# Fitting a nanobody to an IclR helix-turn-helix protein

A binder at this site has to handle oil and charge at once. The target, an IclR helix-turn-helix domain-containing protein from Bradyrhizobium, presents helical leucines and a valine among acidic, basic and polar side chains. Our binder is a 113-residue nanobody. Every structure and binding outcome here is computed, and none is measured.

Target sequence: MPQQPPKLYYIARLWIELSQQLERTMIPSTRARPSARSGLVQVGTAVFIGTVEDRPMTATNVADYIGIPRSTVIRHLRTLRRDGRVQEIGGALYRTSSRQLERMLRQDHRTAVKLVRSTSERLSRS

Starting nanobody: DVQLQASGGGSVQAGGSLRLSCVASQNIADFVMIGWYRQVPGSQRERVALILSDYIFYAGSVEGRFTISRDNAKNSIYLQMNNLKPEDSAVYYCRAIDDNDYWGQGTQVTVSS

Here is the predicted structure of the unmutated complex.
């Protein structure tokens, strides 16, 4: 019988699976192979956090928060804006669009909460 | 373009209650973010309550005393304010967000000791 994996294994799986879940709404299905999907999800998720907190972020704020170069963040914001995931609201501030909020809340939220809860149960047993 | 009309403010004694209303000119069912904010002169506007889709958030200072709700049939947003305190005195603004950001004109709440 294999030994139970260490707690870090379950945390690593949670991170990958959450990231994959958020990609489903952040990256349009028409992009067969988005080469920058991790960065798009990170930037889009940072903008979502700012939106819910009513503290919209500049590209600099996002770069500082997630540790990605500002020029890369700007490229990702351009892609996300073109894809209707974020909107610029003046003063170079960014907010998650209403349609993207609905996608995340209707499609990602329940699955993401389940993943966290099942991981928490596994951590308690290991 | 959406117009928000806030009403229901007034003067009350501490411990009293008020119910604020905000009527939208368009169907509010389509707004994913709807909220109430307040502002004391010389301070920044602060969020008091938010409906985000099916989720409700309150500022810690009002939790348990204030209740936000919506009535889509009447295109209305409400803030029930119970056990009011002098520090709740402010102009209260409703807000609705889709791809645009809409604010009501505000309604004054004054709570006396």

Numbering runs sequentially along each chain, not by an antibody scheme. Substitutions always refer to the nanobody. Each variant is built on and compared with the reference, the best design so far.

## V32S/L52I

Val32 in CDR1 rests against target Ser98, Leu101 and Glu102, while Leu52 in CDR2 meets target Val52 and Leu105. With both replaced, the variant is expected to be a much weaker binder. It cannot be placed reliably on the target. Lost nonpolar contact and altered shape could each contribute.

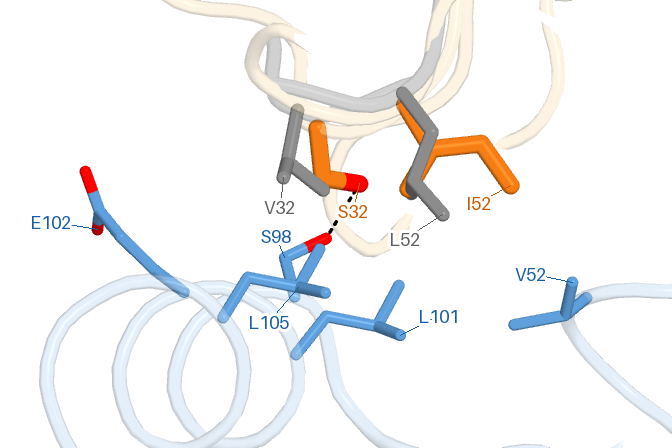
V32S/L52I near target Val52, Ser98, Leu101, Glu102 and Leu105, with old side chains gray, new ones orange and target residues blue. In every panel, a dashed line is a polar contact in that particular model; only those that persist from model to model count as bonds in the text.

## L50I/D99N

Leu50 in CDR2 grazes target Val52, and Asp99 in CDR3 makes a backbone hydrogen bond to target Gln87. A much weaker binder is expected, with no dependable binding mode. Asparagine could keep a backbone bond, so the old contacts offer little explanation.

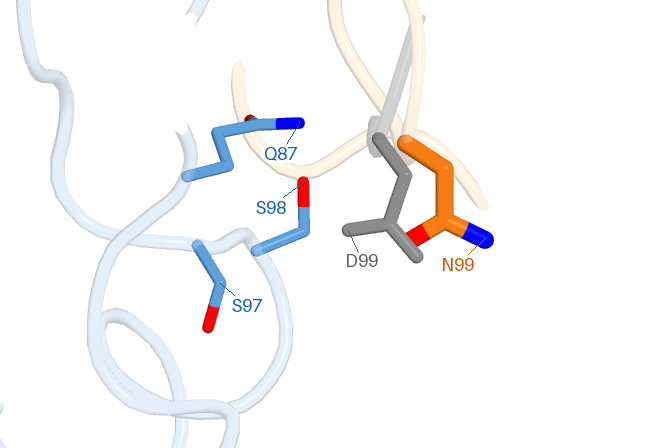
D99N laid onto the earlier design's pose, near target Gln87, Ser97 and Ser98.

## L52V

Here only Leu52 changes, at its contact with target Val52 and Leu105. This variant is expected to bind much more weakly, and its placement is uncertain. Valine is still hydrophobic, but shorter and branched nearer the backbone, so shape probably matters here.

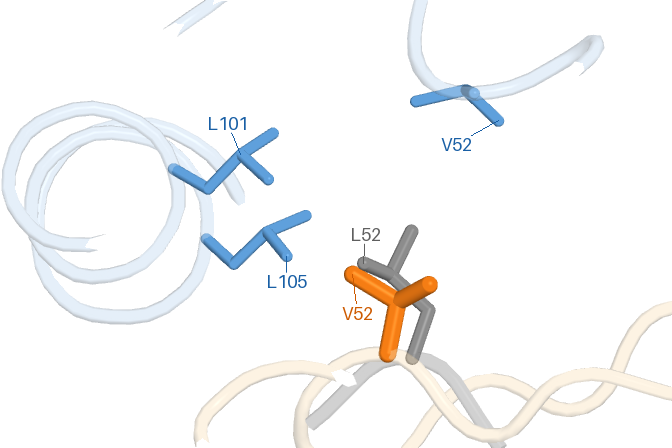
L52V near target Val52, Leu101 and Leu105.

## V32S

Val32, lying against target Ser98, Leu101 and Glu102, now changes alone. The prediction is a weaker binder. Serine keeps only the Ser98 contact, suggesting that valine's methyl groups help cover the helix.

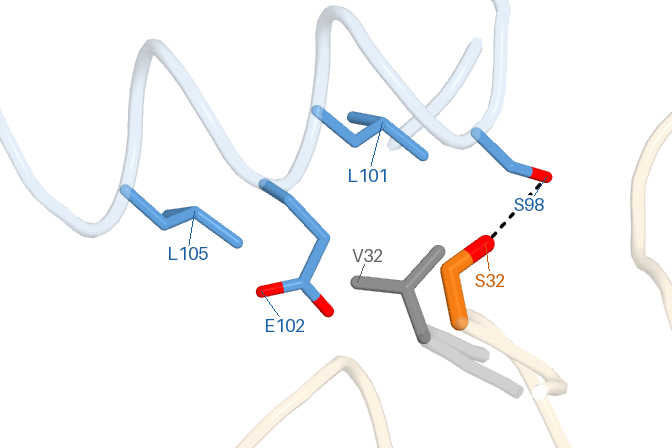
V32S near target Ser98, Leu101, Glu102 and Leu105.

## Y55G/N100L

Tyr55 in CDR2 covers target Leu105 and His109 and hydrogen-bonds to the histidine. Asn100 in CDR3 only brushes target Arg95. Together the substitutions are expected to give a much weaker binder, and no reliable pose emerges. Losing the ring is a plausible cause, though N100L is not tested separately.

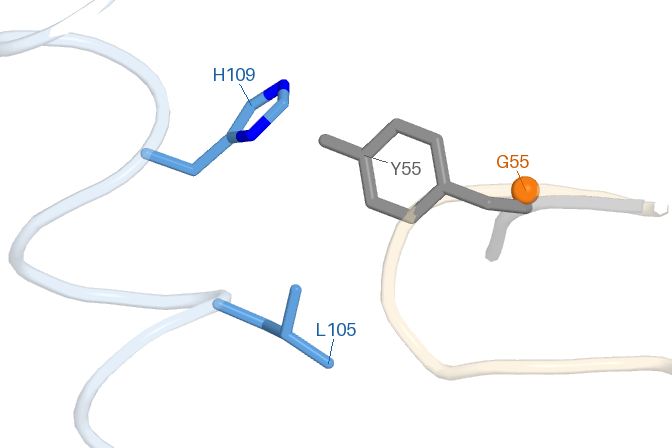
Y55G laid onto the earlier design's pose, near target Leu105 and His109.

## A29S/S53L

Ala29 in CDR1 has no steady contact with the target, and Ser53 in CDR2 just reaches target Leu105. This variant is expected to be a stronger binder and becomes the reference.

Ser29 still makes no steady contact, but Leu53 settles against target Glu102 and Leu105. Nanobody Asp99 gains hydrogen bonding to target Ser98, while Val32 loses target Glu102 and Met33 loosens from target Leu101. Added nonpolar coverage at 53 is the likely benefit, although neither substitution is isolated.

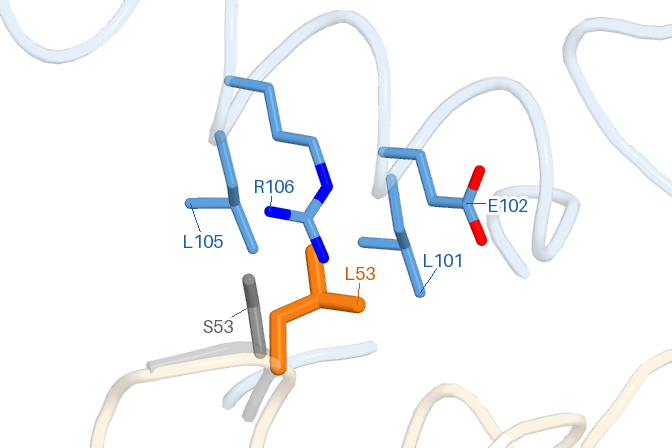
S53L near target Leu101, Glu102, Leu105 and Arg106.

## L53V/R95A

Leu53 touches target Glu102 and Leu105. The nanobody's Arg95, in CDR3, forms a salt bridge with target Asp54 but also sits near the target's own Arg95. Replacing both is expected to weaken binding.

Val53 contacts target Leu105 and Arg106, and Ala95 loses steady contact. Nanobody Tyr37 also loses its hydrogen bond to target Asp54, and Asp99 its bonds to target Gln87 and the Ser98 backbone. These losses may outweigh any relief from charge repulsion.

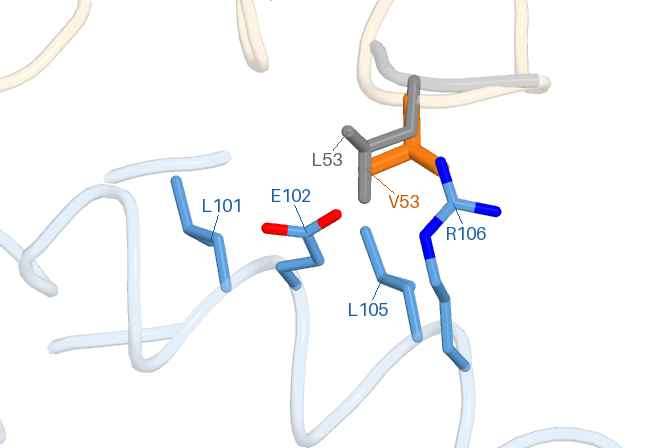
L53V near target Leu101, Glu102, Leu105 and Arg106.

## L53D/D99G

Leu53 again starts against target Glu102 and Leu105, while Asp99 hydrogen-bonds to target Gln87 and Ser98. The expected result is a much weaker binder, without a trustworthy pose. Aspartate would put negative charge beside a glutamate and a leucine, and glycine may loosen CDR3. Either could be responsible.

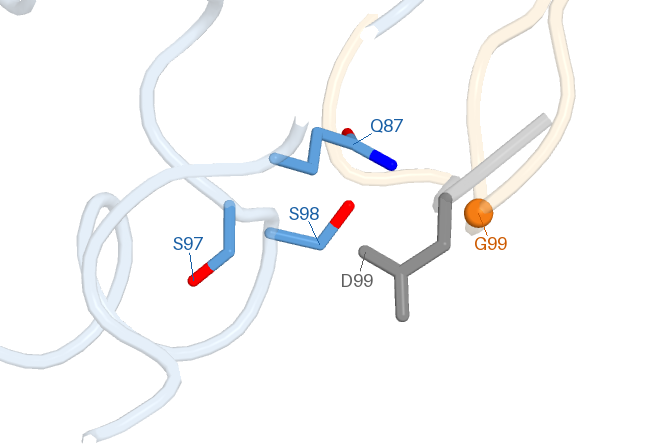
D99G laid onto the earlier design's pose, near target Gln87, Ser97 and Ser98.

## M33Q

Met33 in CDR1 now makes only glancing contact with target Thr51, Arg95 and Leu101. With glutamine, the nanobody is expected to be a stronger binder, and it becomes the reference.

Gln33 lies against target Leu101. Framework Arg47 gains contact with target Asp54, though Asp99 loses its bonds to target Ser98. Glutamine may suit this mixed surface by offering methylene groups to the leucine and a neutral amide to the polar surroundings.

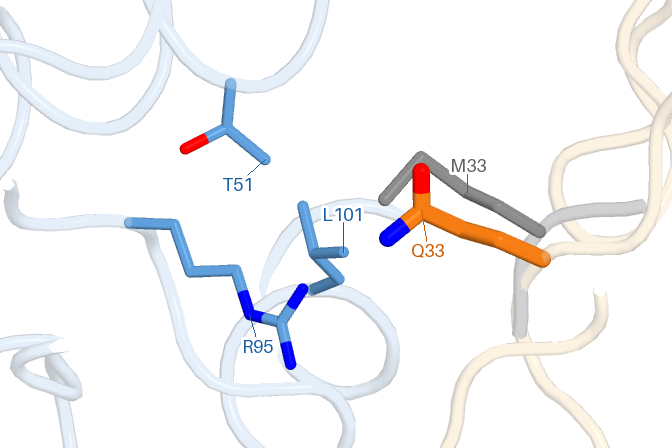
M33Q near target Thr51, Arg95 and Leu101.

## Y55F/F57M

Tyr55 contacts target Leu105 and His109, with a hydrogen bond to the latter, and Phe57 in CDR2 rests on target Val52. The pair is expected to strengthen binding, so both are carried into the new reference.

Phe55 keeps both neighbors without the hydrogen bond, which therefore appears dispensable. Met57 still meets target Val52. Its flexibility might improve the fit, but the contacts do not explain the gain or show which substitution supplies it.

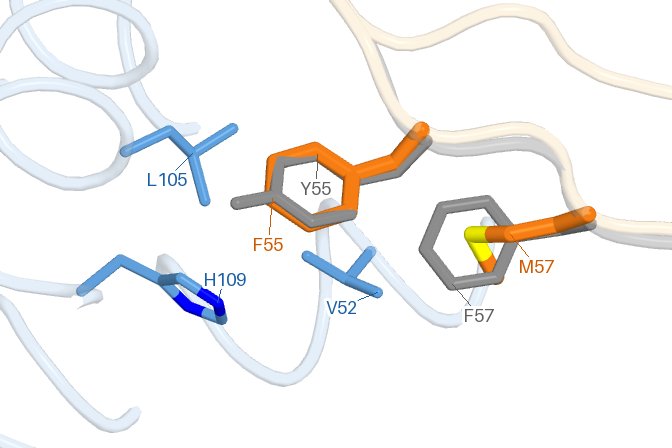
Y55F/F57M near target Val52, Leu105 and His109.

## F55S

Phe55 spans target Leu105 and His109. Serine here is expected to make a weaker binder. It has no steady target contact, presumably because it is too short to replace the ring.

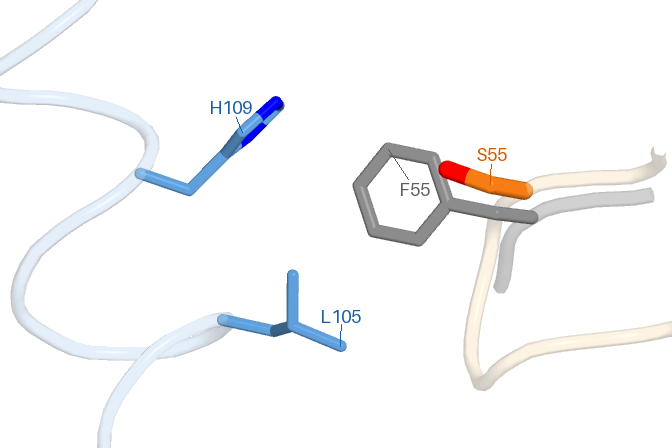
F55S near target Leu105 and His109.

## F55L

Leucine now replaces the ring that lies against target Leu105 and His109. Again, a weaker binder is expected. Leu55 merely skims target Leu105, suggesting that hydrophobicity is insufficient without the ring's reach and flat face.

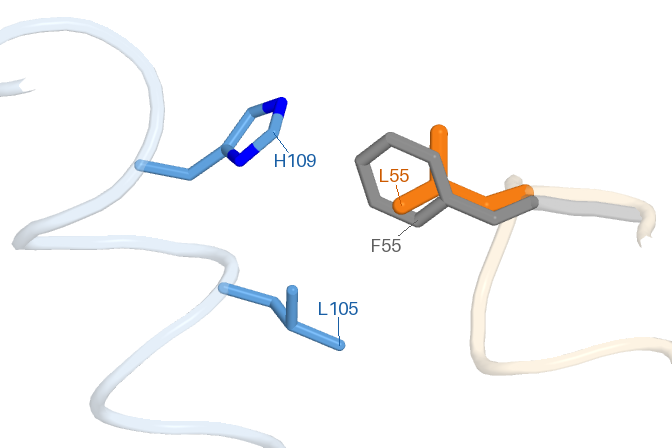
F55L near target Leu105 and His109.

## L52D

In the current reference, Leu52 sits against target Leu105. The aspartate variant is expected to be a much weaker binder and has no well-defined pose. Burying a carboxylate against leucine would sacrifice hydration with little in return.

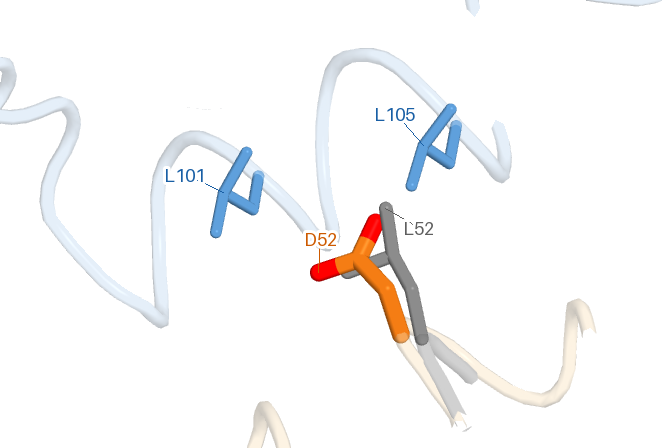
L52D laid onto the earlier design's pose, near target Leu101 and Leu105.

## L52I/F55L

Both Leu52 and Phe55 contact target Leu105, and the ring also reaches target His109. Changing them together is expected to weaken binding greatly.

Ile52 meets target Leu101 and Leu105, while Leu55 only grazes target Leu105 and His109. The drop exceeds that of F55L alone, implicating isoleucine despite its contacts. As with valine, branching near the backbone may fit poorly.

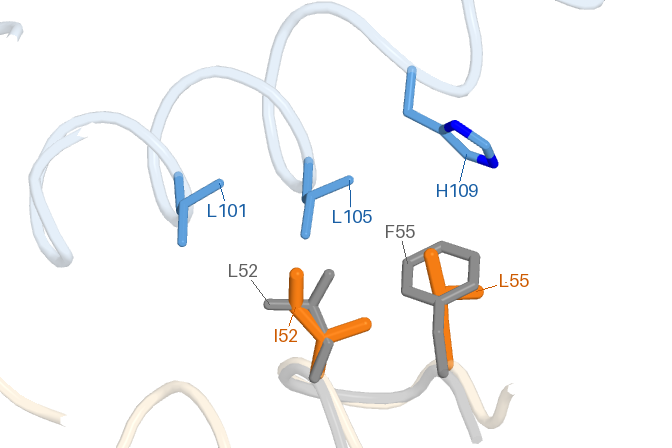
L52I/F55L near target Leu101, Leu105 and His109.

## Q33Y/R95Q

Gln33 rests on target Leu101, and nanobody Arg95 pairs with target Asp54 near the target's Arg95. This variant is expected to be a weaker binder.

Tyr33 only brushes target Asp54 and Leu101, and Gln95 makes no steady contact. Nanobody Leu52 and Ile97 gain contacts, but Val32 loses target Ser98 and Leu101, and Leu53 loses target Glu102. The missing salt bridge, the bulky ring or both may unsettle the interface.

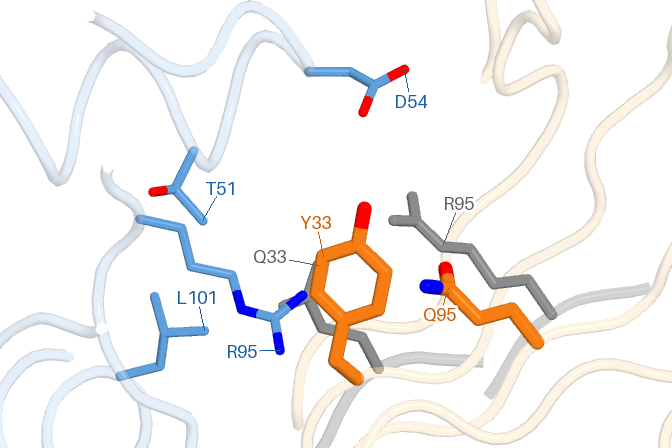
Q33Y/R95Q near target Thr51, Asp54, Arg95 and Leu101.

## F55L/I97T

Phe55 covers target Leu105 and His109, while Ile97 in CDR3 lightly touches target Arg95 and Ser98. Weaker binding is the expectation for this pair.

Thr97 keeps those light contacts, Leu55 just reaches target Leu105, and nanobody Arg47 loses contact with target Asp54. The outcome resembles F55L alone, so ring loss may be explanation enough.

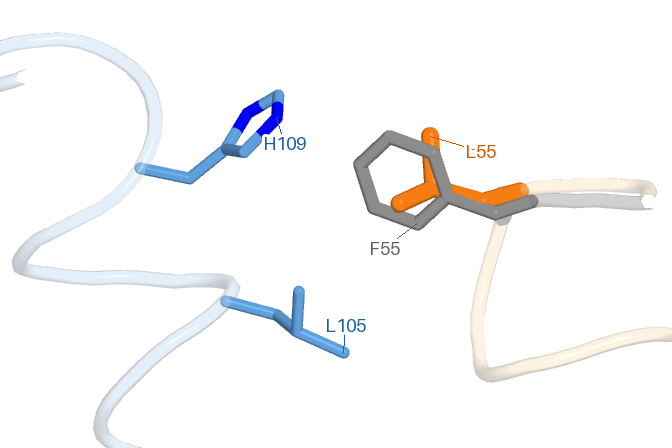
F55L near target Leu105 and His109.

## V32S/Q33K

Val32 contacts target Ser98 and Leu101, and Gln33 shares that leucine. The variant is expected to be a much weaker binder.

Ser32 touches and hydrogen-bonds to target Ser98. Lys33 bonds to the target's Thr51 backbone and forms a salt bridge with target Asp54, which loses its contact with nanobody Arg47. Nanobody Asp54 also pairs with target Arg106. Yet both substituted residues leave target Leu101, and although nanobody Leu53 now reaches it, the new polar bonds apparently do not repay the change in packing.

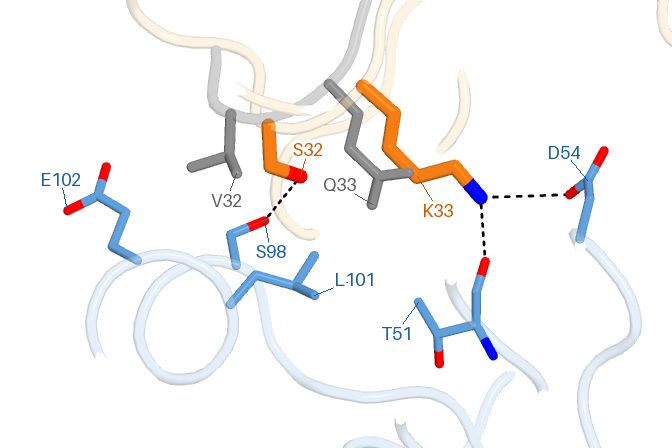
V32S/Q33K near target Thr51, Asp54, Ser98, Leu101 and Glu102.

## The resulting design

The best design carries A29S/M33Q/S53L/Y55F/F57M. It is expected to be a much stronger binder than the starting nanobody, and its interface is predicted with confidence.

Final nanobody: DVQLQASGGGSVQAGGSLRLSCVASQNISDFVQIGWYRQVPGSQRERVALILLDFIMYAGSVEGRFTISRDNAKNSIYLQMNNLKPEDSAVYYCRAIDDNDYWGQGTQVTVSS

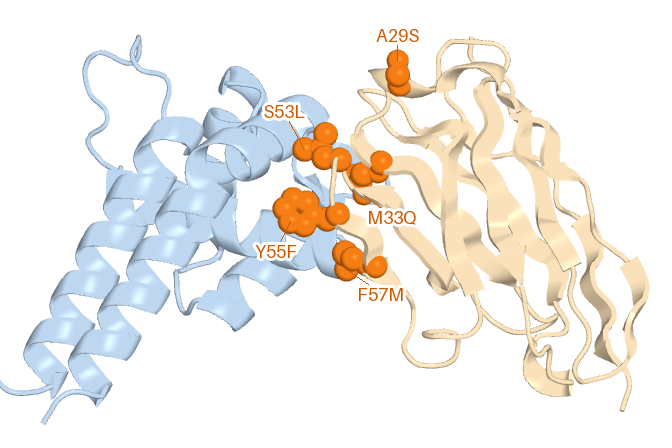
The whole final complex, with the target pale blue, the binder pale orange and side chains that differ from the start as orange spheres.

## What this target wants

The predictions favor well-shaped nonpolar coverage of the helix bearing target Leu101, Leu105 and His109. On the nanobody, that means valine at 32, leucine at 52 and an aromatic ring at 55, with neutral glutamine at 33 against target Leu101. Leu53 and Met57, the latter against target Val52, also belong to the favored design, though each arrives with another substitution.

Around this patch, the modelled interface keeps nanobody Arg95 paired with target Asp54, Asp101 paired with target Arg95, and Arg47 bonded to the target's Val52 backbone. Nanobody Asp98 and Asp99 make backbone hydrogen bonds to target Ser98 and Gln87, respectively. None of these polar residues is tested alone, so keeping them is the cautious choice.

The predictions disfavor valine, isoleucine or aspartate at nanobody position 52, serine at 32 and loss of the ring at 55. They also caution against trading nonpolar contact with target Leu101 for extra hydrogen bonds and salt bridges.